# Mutating a nanobody against a glycine betaine ABC transporter substrate-binding protein

The target is a glycine betaine ABC transporter substrate-binding protein from an unclassified Nocardioides.

Target sequence: YMGKFPGDVVVVPEYVGGIVDFLNTTENGPEADRLTTTDADETIGNAQSLLEDKGITLLEPSEATDTNAFFVTQEYADSEGVSTLSDLEGKSVVLAAAPDCEDRPDCEGGLSEVYGIDVTKVLPLGFATDQTYQSVLDGESQLGLTSTTDGTLESQGLVLLEDDQSIQPAQNLVPAVSTEFLDENPEIAEPLEALMAALTTENLTELNGRMSVDREKPQDVARDFLESEGLL

Starting nanobody: QVQLQESGGGLVQAGGSLRLSCAASGSDFEMFSMGWYRQAPGKLRELVAAITRSGKENYADSVKGRFTISRDNAKNTVYLQMNSLKAEDTAVYYCNAQRDLTSGNSQYWGQGTQVTVSS

Every structure and outcome here is a computed prediction, not a laboratory measurement.

1. The starting nanobody is the first template, the best design so far, and receives S54T and E57T in CDR2 and Q107N in CDR3. S54 rests against target E31, E57 has no steady partner, and Q107 lies against target F127, hydrogen-bonding to its backbone. Under these mutations, the predicted interface becomes neither stronger nor weaker, so the template stays. T54 adds target P30, while the shorter N107 keeps the hydrogen bond but loses the packing.

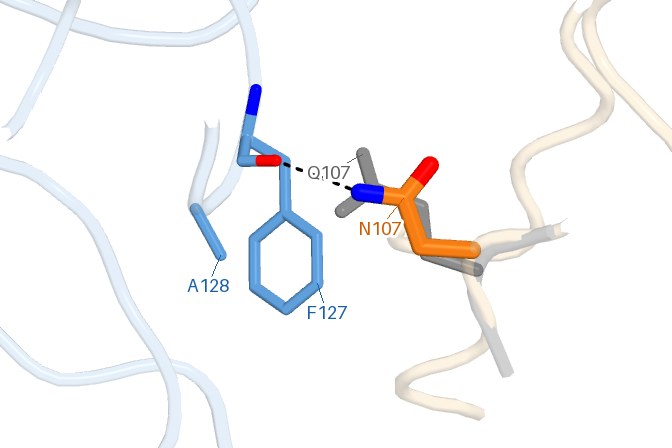
Q107N beside target F127 and A128, with the old side chain gray, the new one orange and target residues blue. Dashes in these pictures mark polar contacts in a single prediction; the text goes by what most predictions agree on, which may be fewer bonds.

2. S54V alone replaces the CDR2 serine that touches target E31. No effect on affinity is expected, and the template is unchanged. Valine touches the same glutamate, suggesting that the hydroxyl is dispensable. Binder D100 gains a salt bridge to target R34 without evident benefit.

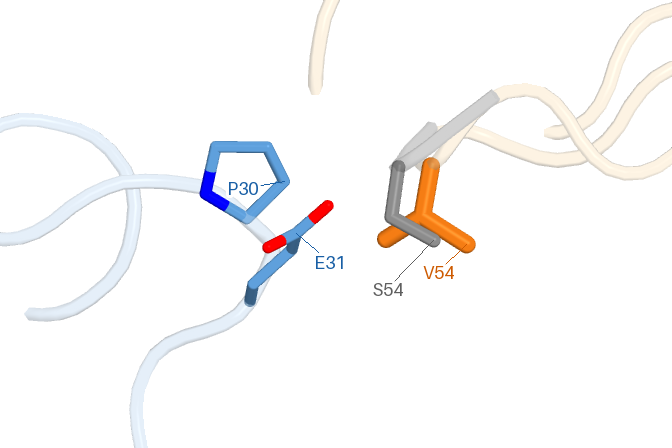
S54V beside target P30 and E31.

3. This mutant combines D28E (CDR1), R53E (CDR2) and S103Y (CDR3). D28 touches target F22, R53 bonds to target D21 and T25, and S103 contacts target D66 and T67. The mutant should bind less avidly than the template and is dropped. The pose shifts: E28 stays on F22, Y103 moves to target G18 and D21, and E53 lands near target D100. Trading a salt bridge for like-charge repulsion is a plausible cause, though not an isolated one.

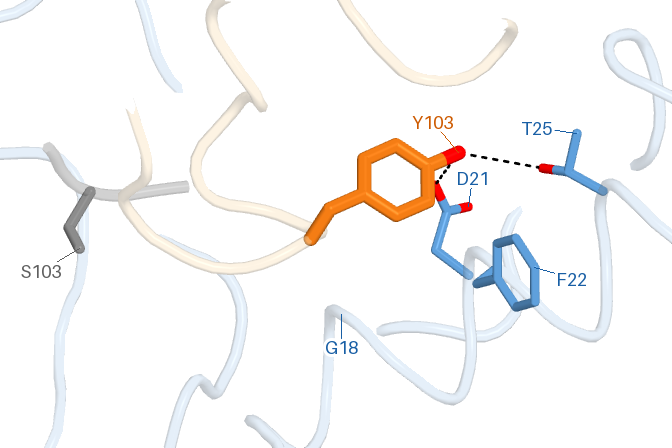
S103Y near target G18, D21, F22 and T25, with the old binder laid onto the new pose.

4. L101R puts a charge in CDR3 where leucine leans on target D21 and R34. The modelled interface stays about as strong, and the template stands. R101 only grazes target R104, D106 and P169. Binder Q98 gains a hydrogen bond and S103 loses one, changes that may cancel.

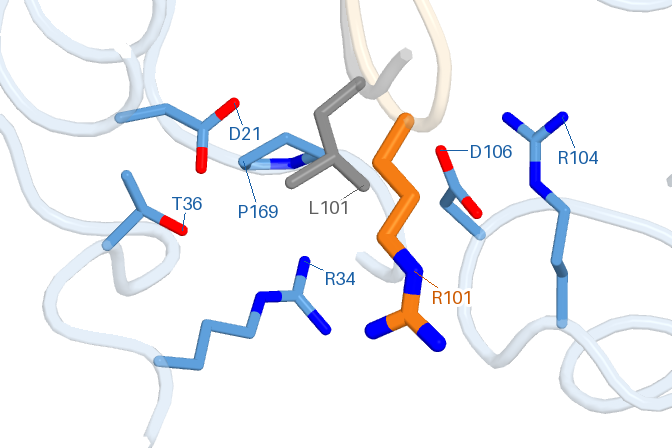
L101R among target D21, R34, R104, D106 and P169.

5. N58E in CDR2 accompanies L101M and S103T. N58 touches target P99, L101 meets target D21 and R34, and S103 hydrogen-bonds to target D66. The expected effect on affinity is negligible, so none is kept. E58 remains on P99, M101 touches target D21, T36 and P169, and T103 meets D66 without the hydrogen bond, which again seems expendable.

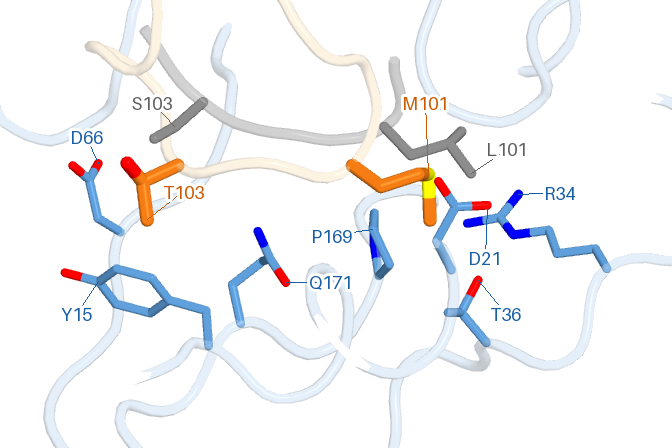
L101M and S103T near target D21, T36, D66 and P169.

6. T52I and N58H in CDR2 now join L101R. T52 brushes target D100, N58 rests on target P99, and L101 on target D21 and R34. This mutant should bind more avidly, and it becomes the template. In a shifted pose, I52 covers target P99 and D100, while H58 hydrogen-bonds to the P99 backbone and lies against target P99 and P124. R101 takes over the D21 salt bridge from binder R53, and binder Y37 and Q98 bond to the backbone of target L125 and F127, respectively. Since L101R alone is neutral, the CDR2 pair probably matters, perhaps by fitting the nonpolar proline rings.

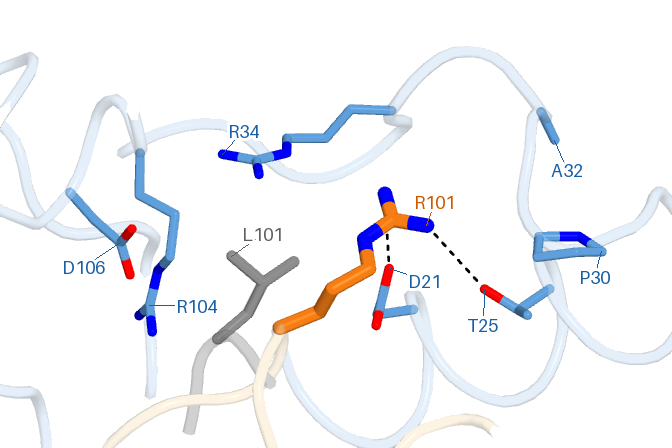
L101R among target D21, T25, A32 and R34.

7. M31I, A50Q and T102V alter one residue in each CDR. M31 touches target T25, A50 target P99, and T102 target G18 and D21. Under these mutations, the predicted interface becomes far weaker, and they are discarded. The mutant cannot be placed reliably on the target, so contacts cannot explain the loss.

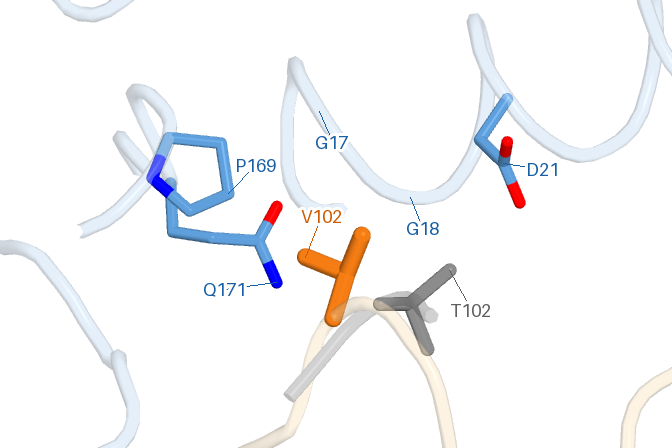
T102V with target G17, G18, D21, P169 and Q171.

8. S103L and G104Y enlarge neighbors in CDR3. S103 now only skims the target, while the G104 backbone hydrogen-bonds to target N68. No change in affinity is expected, and the template holds. L103 settles against target D66 and Q171, but Y104 finds no lasting partner, so gains and losses may balance.

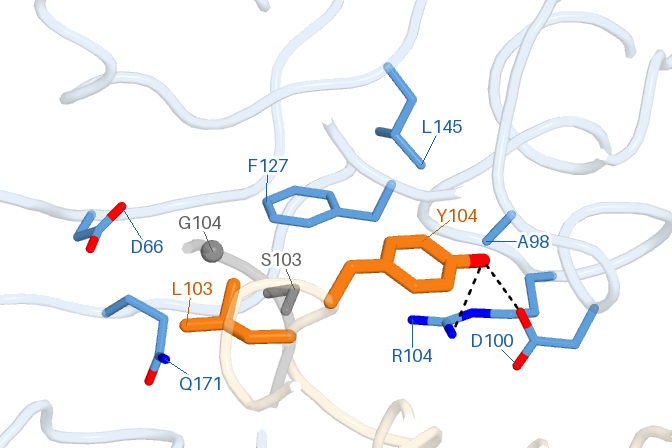
S103L and G104Y near target D66, R104, F127 and Q171.

9. I52Y places an aromatic ring where the CDR2 isoleucine covers target P99 and D100. The mutant is predicted to bind far less avidly, so isoleucine stays. Y52 touches only D100, binder Y37 and L47 lose hydrogen bonds, and binder K56 loses its salt bridge to target E102. Tyrosine is probably too bulky here, unsettling contacts well beyond itself.

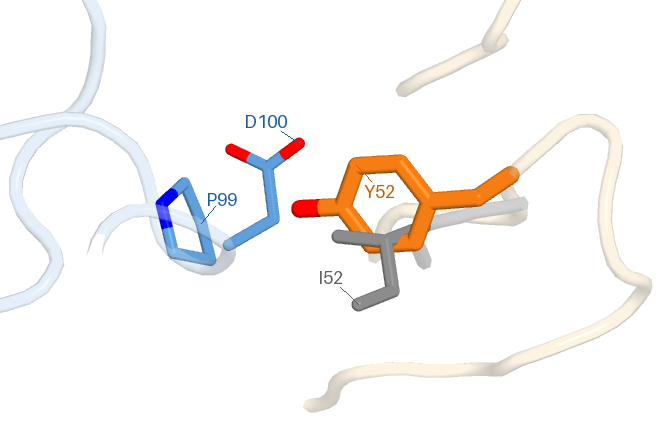
I52Y beside target P99 and D100.

10. R101K, G104A and N105L all fall in CDR3, where the old residues bond to target D21, N68 and D66, respectively. The modelled interface becomes weaker, and the mutant is set aside. The pose shifts, and K101 keeps the salt bridge but sits near positively charged target R34. A104 grazes target F127, and L105 touches target Y15. Repulsion or the lost bond to D66 could be responsible.

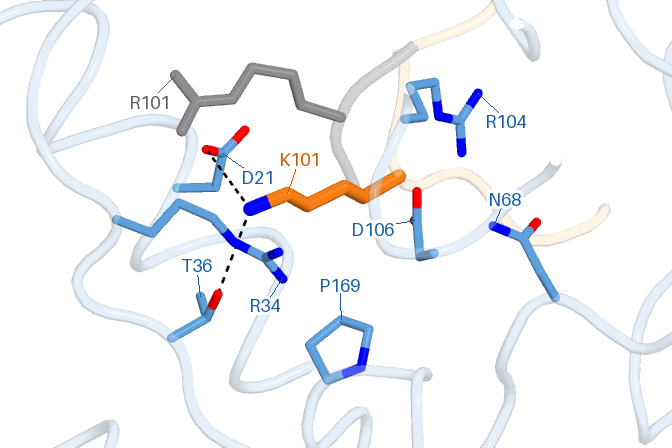
R101K among target D21, R34, T36 and N68.

11. R101K and G104A return with another CDR3 mutation, Q98T. Q98 lies against target F127 and bonds to its backbone, while R101 and G104 hold target D21 and N68. The predicted effect on affinity is detrimental, so the template remains. T98 loses steady contact, K101 again approaches target R34, and binder Y37 loses its hydrogen bond. The two mutations shared with the previous mutant are suspects, but neither is tested alone.

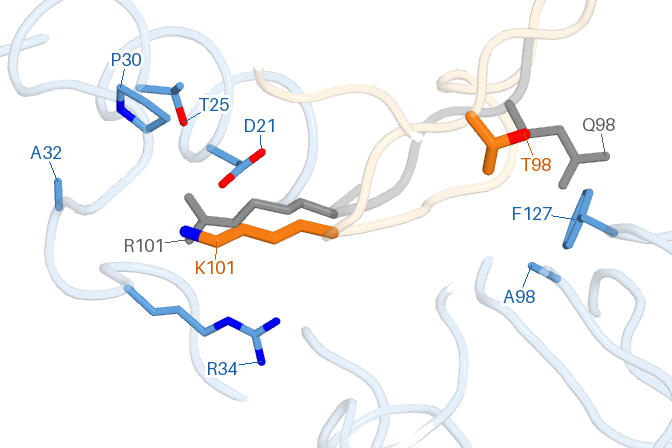
R101K and Q98T near target D21, R34 and F127.

12. G104P replaces the CDR3 glycine whose backbone bonds to target N68. The mutant should bind more avidly than the template and takes its place. The hydrogen bond goes, but the proline ring nestles against target D66, T67 and Q171. Proline may help by stiffening the loop and supplying packing that neither alanine nor tyrosine provides.

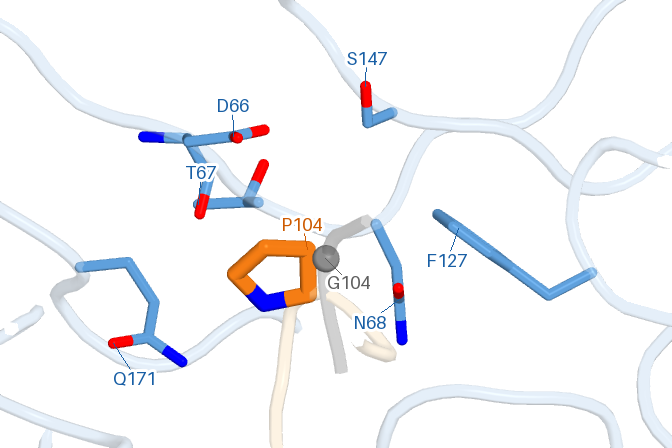
G104P beside target D66, T67, N68 and Q171.

13. D100A and T102D move a negative charge along CDR3. Binder D100 sits against the target's own D100, and T102 now makes only glancing contacts. Under this pair, the predicted interface becomes stronger, and both enter the template. The A100 backbone bonds to target R104. D102 forms a salt bridge with target R34 and hydrogen bonds with target T36, G18 and Q171, the latter two through its backbone. Relief of repulsion and this new network may both contribute, apparently outweighing the closeness of D102 to acidic target D21.

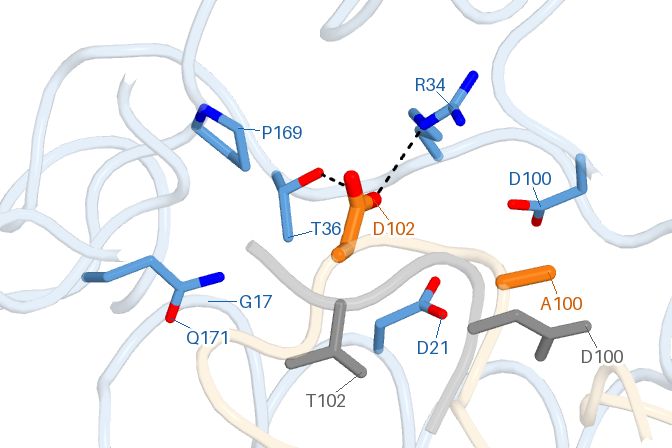
T102D and D100A near target D21, R34, T36, D100 and Q171.

14. Q98A and D102A trim two CDR3 side chains. Q98 touches target F127, and D102 bonds to target R34 and T36, among others. The expected effect on affinity is severely detrimental, and neither is kept. The pose shifts, A98 has no steady contact, and A102 ends up on F127. Losing the aspartate's network is a likely cause, though Q98A may share the blame.

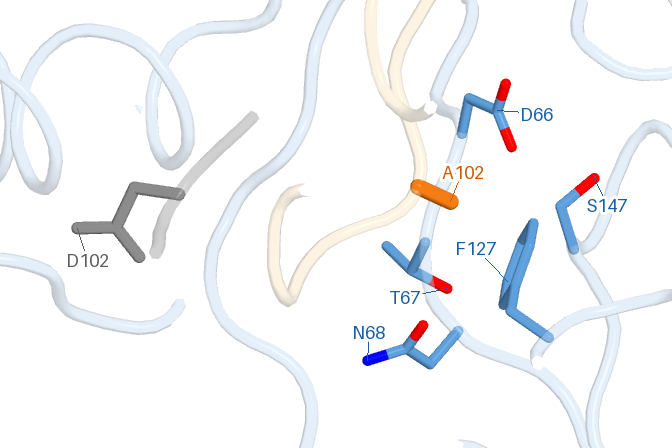
D102A near target D66, N68 and F127, with the old binder laid onto the new pose.

15. D28L in CDR1 comes with the CDR2 reversion H58N. D28 touches target F22, while H58 spans target P99 and P124. The mutant should bind less avidly than the template and is dropped. L28 still touches F22, but N58 retains only P124. Lost packing and hydrogen bonding at P99 suggest that the histidine matters, although D28L cannot be excluded.

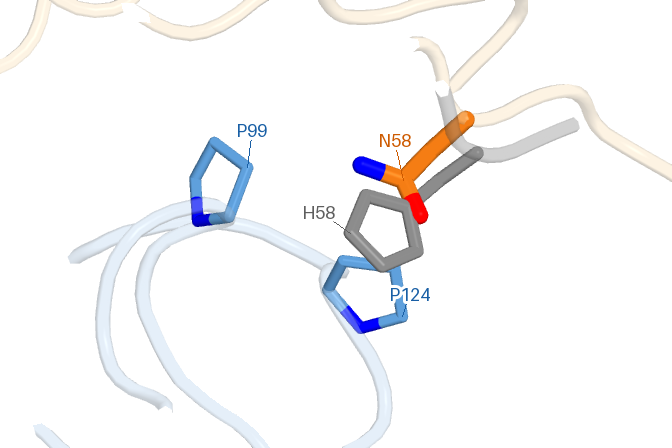
H58N beside target P99 and P124.

The best design is mutant 13, which carries T52I, N58H, D100A, L101R, T102D and G104P. Its interface is modelled with confidence, and it is predicted to bind far better than the starting nanobody.

Final sequence: QVQLQESGGGLVQAGGSLRLSCAASGSDFEMFSMGWYRQAPGKLRELVAAIIRSGKEHYADSVKGRFTISRDNAKNTVYLQMNSLKAEDTAVYYCNAQRARDSPNSQYWGQGTQVTVSS

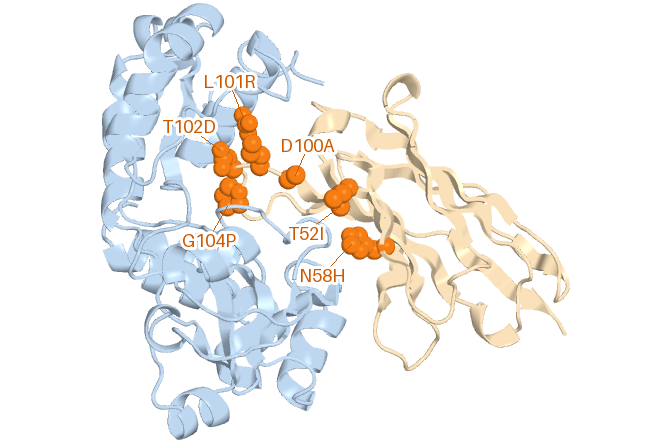
The final complex, with the target pale blue, the binder pale orange and side chains that differ from the start as orange spheres.

The predictions favor a binder whose CDR2 fits closely around target P99 and P124, with a medium-sized aliphatic residue at 52 and a histidine at 58 that both packs and hydrogen-bonds. In CDR3, they favor complementary charges, R101 for target D21 and D102 for target R34, along with a small neutral residue at 100 and proline at 104. Binder Q98 and Q107 cover target F127, N105 bonds to target D66, and framework Y37 bonds to the backbone of target L125. Binder position 54 tolerates small substitutions.

The predictions disfavor tyrosine at binder position 52 most clearly. Less certainly, because these mutations come in groups, they also disfavor acidic side chains near target D100, lysine at 101, and shortened side chains at 58, 98 or 102.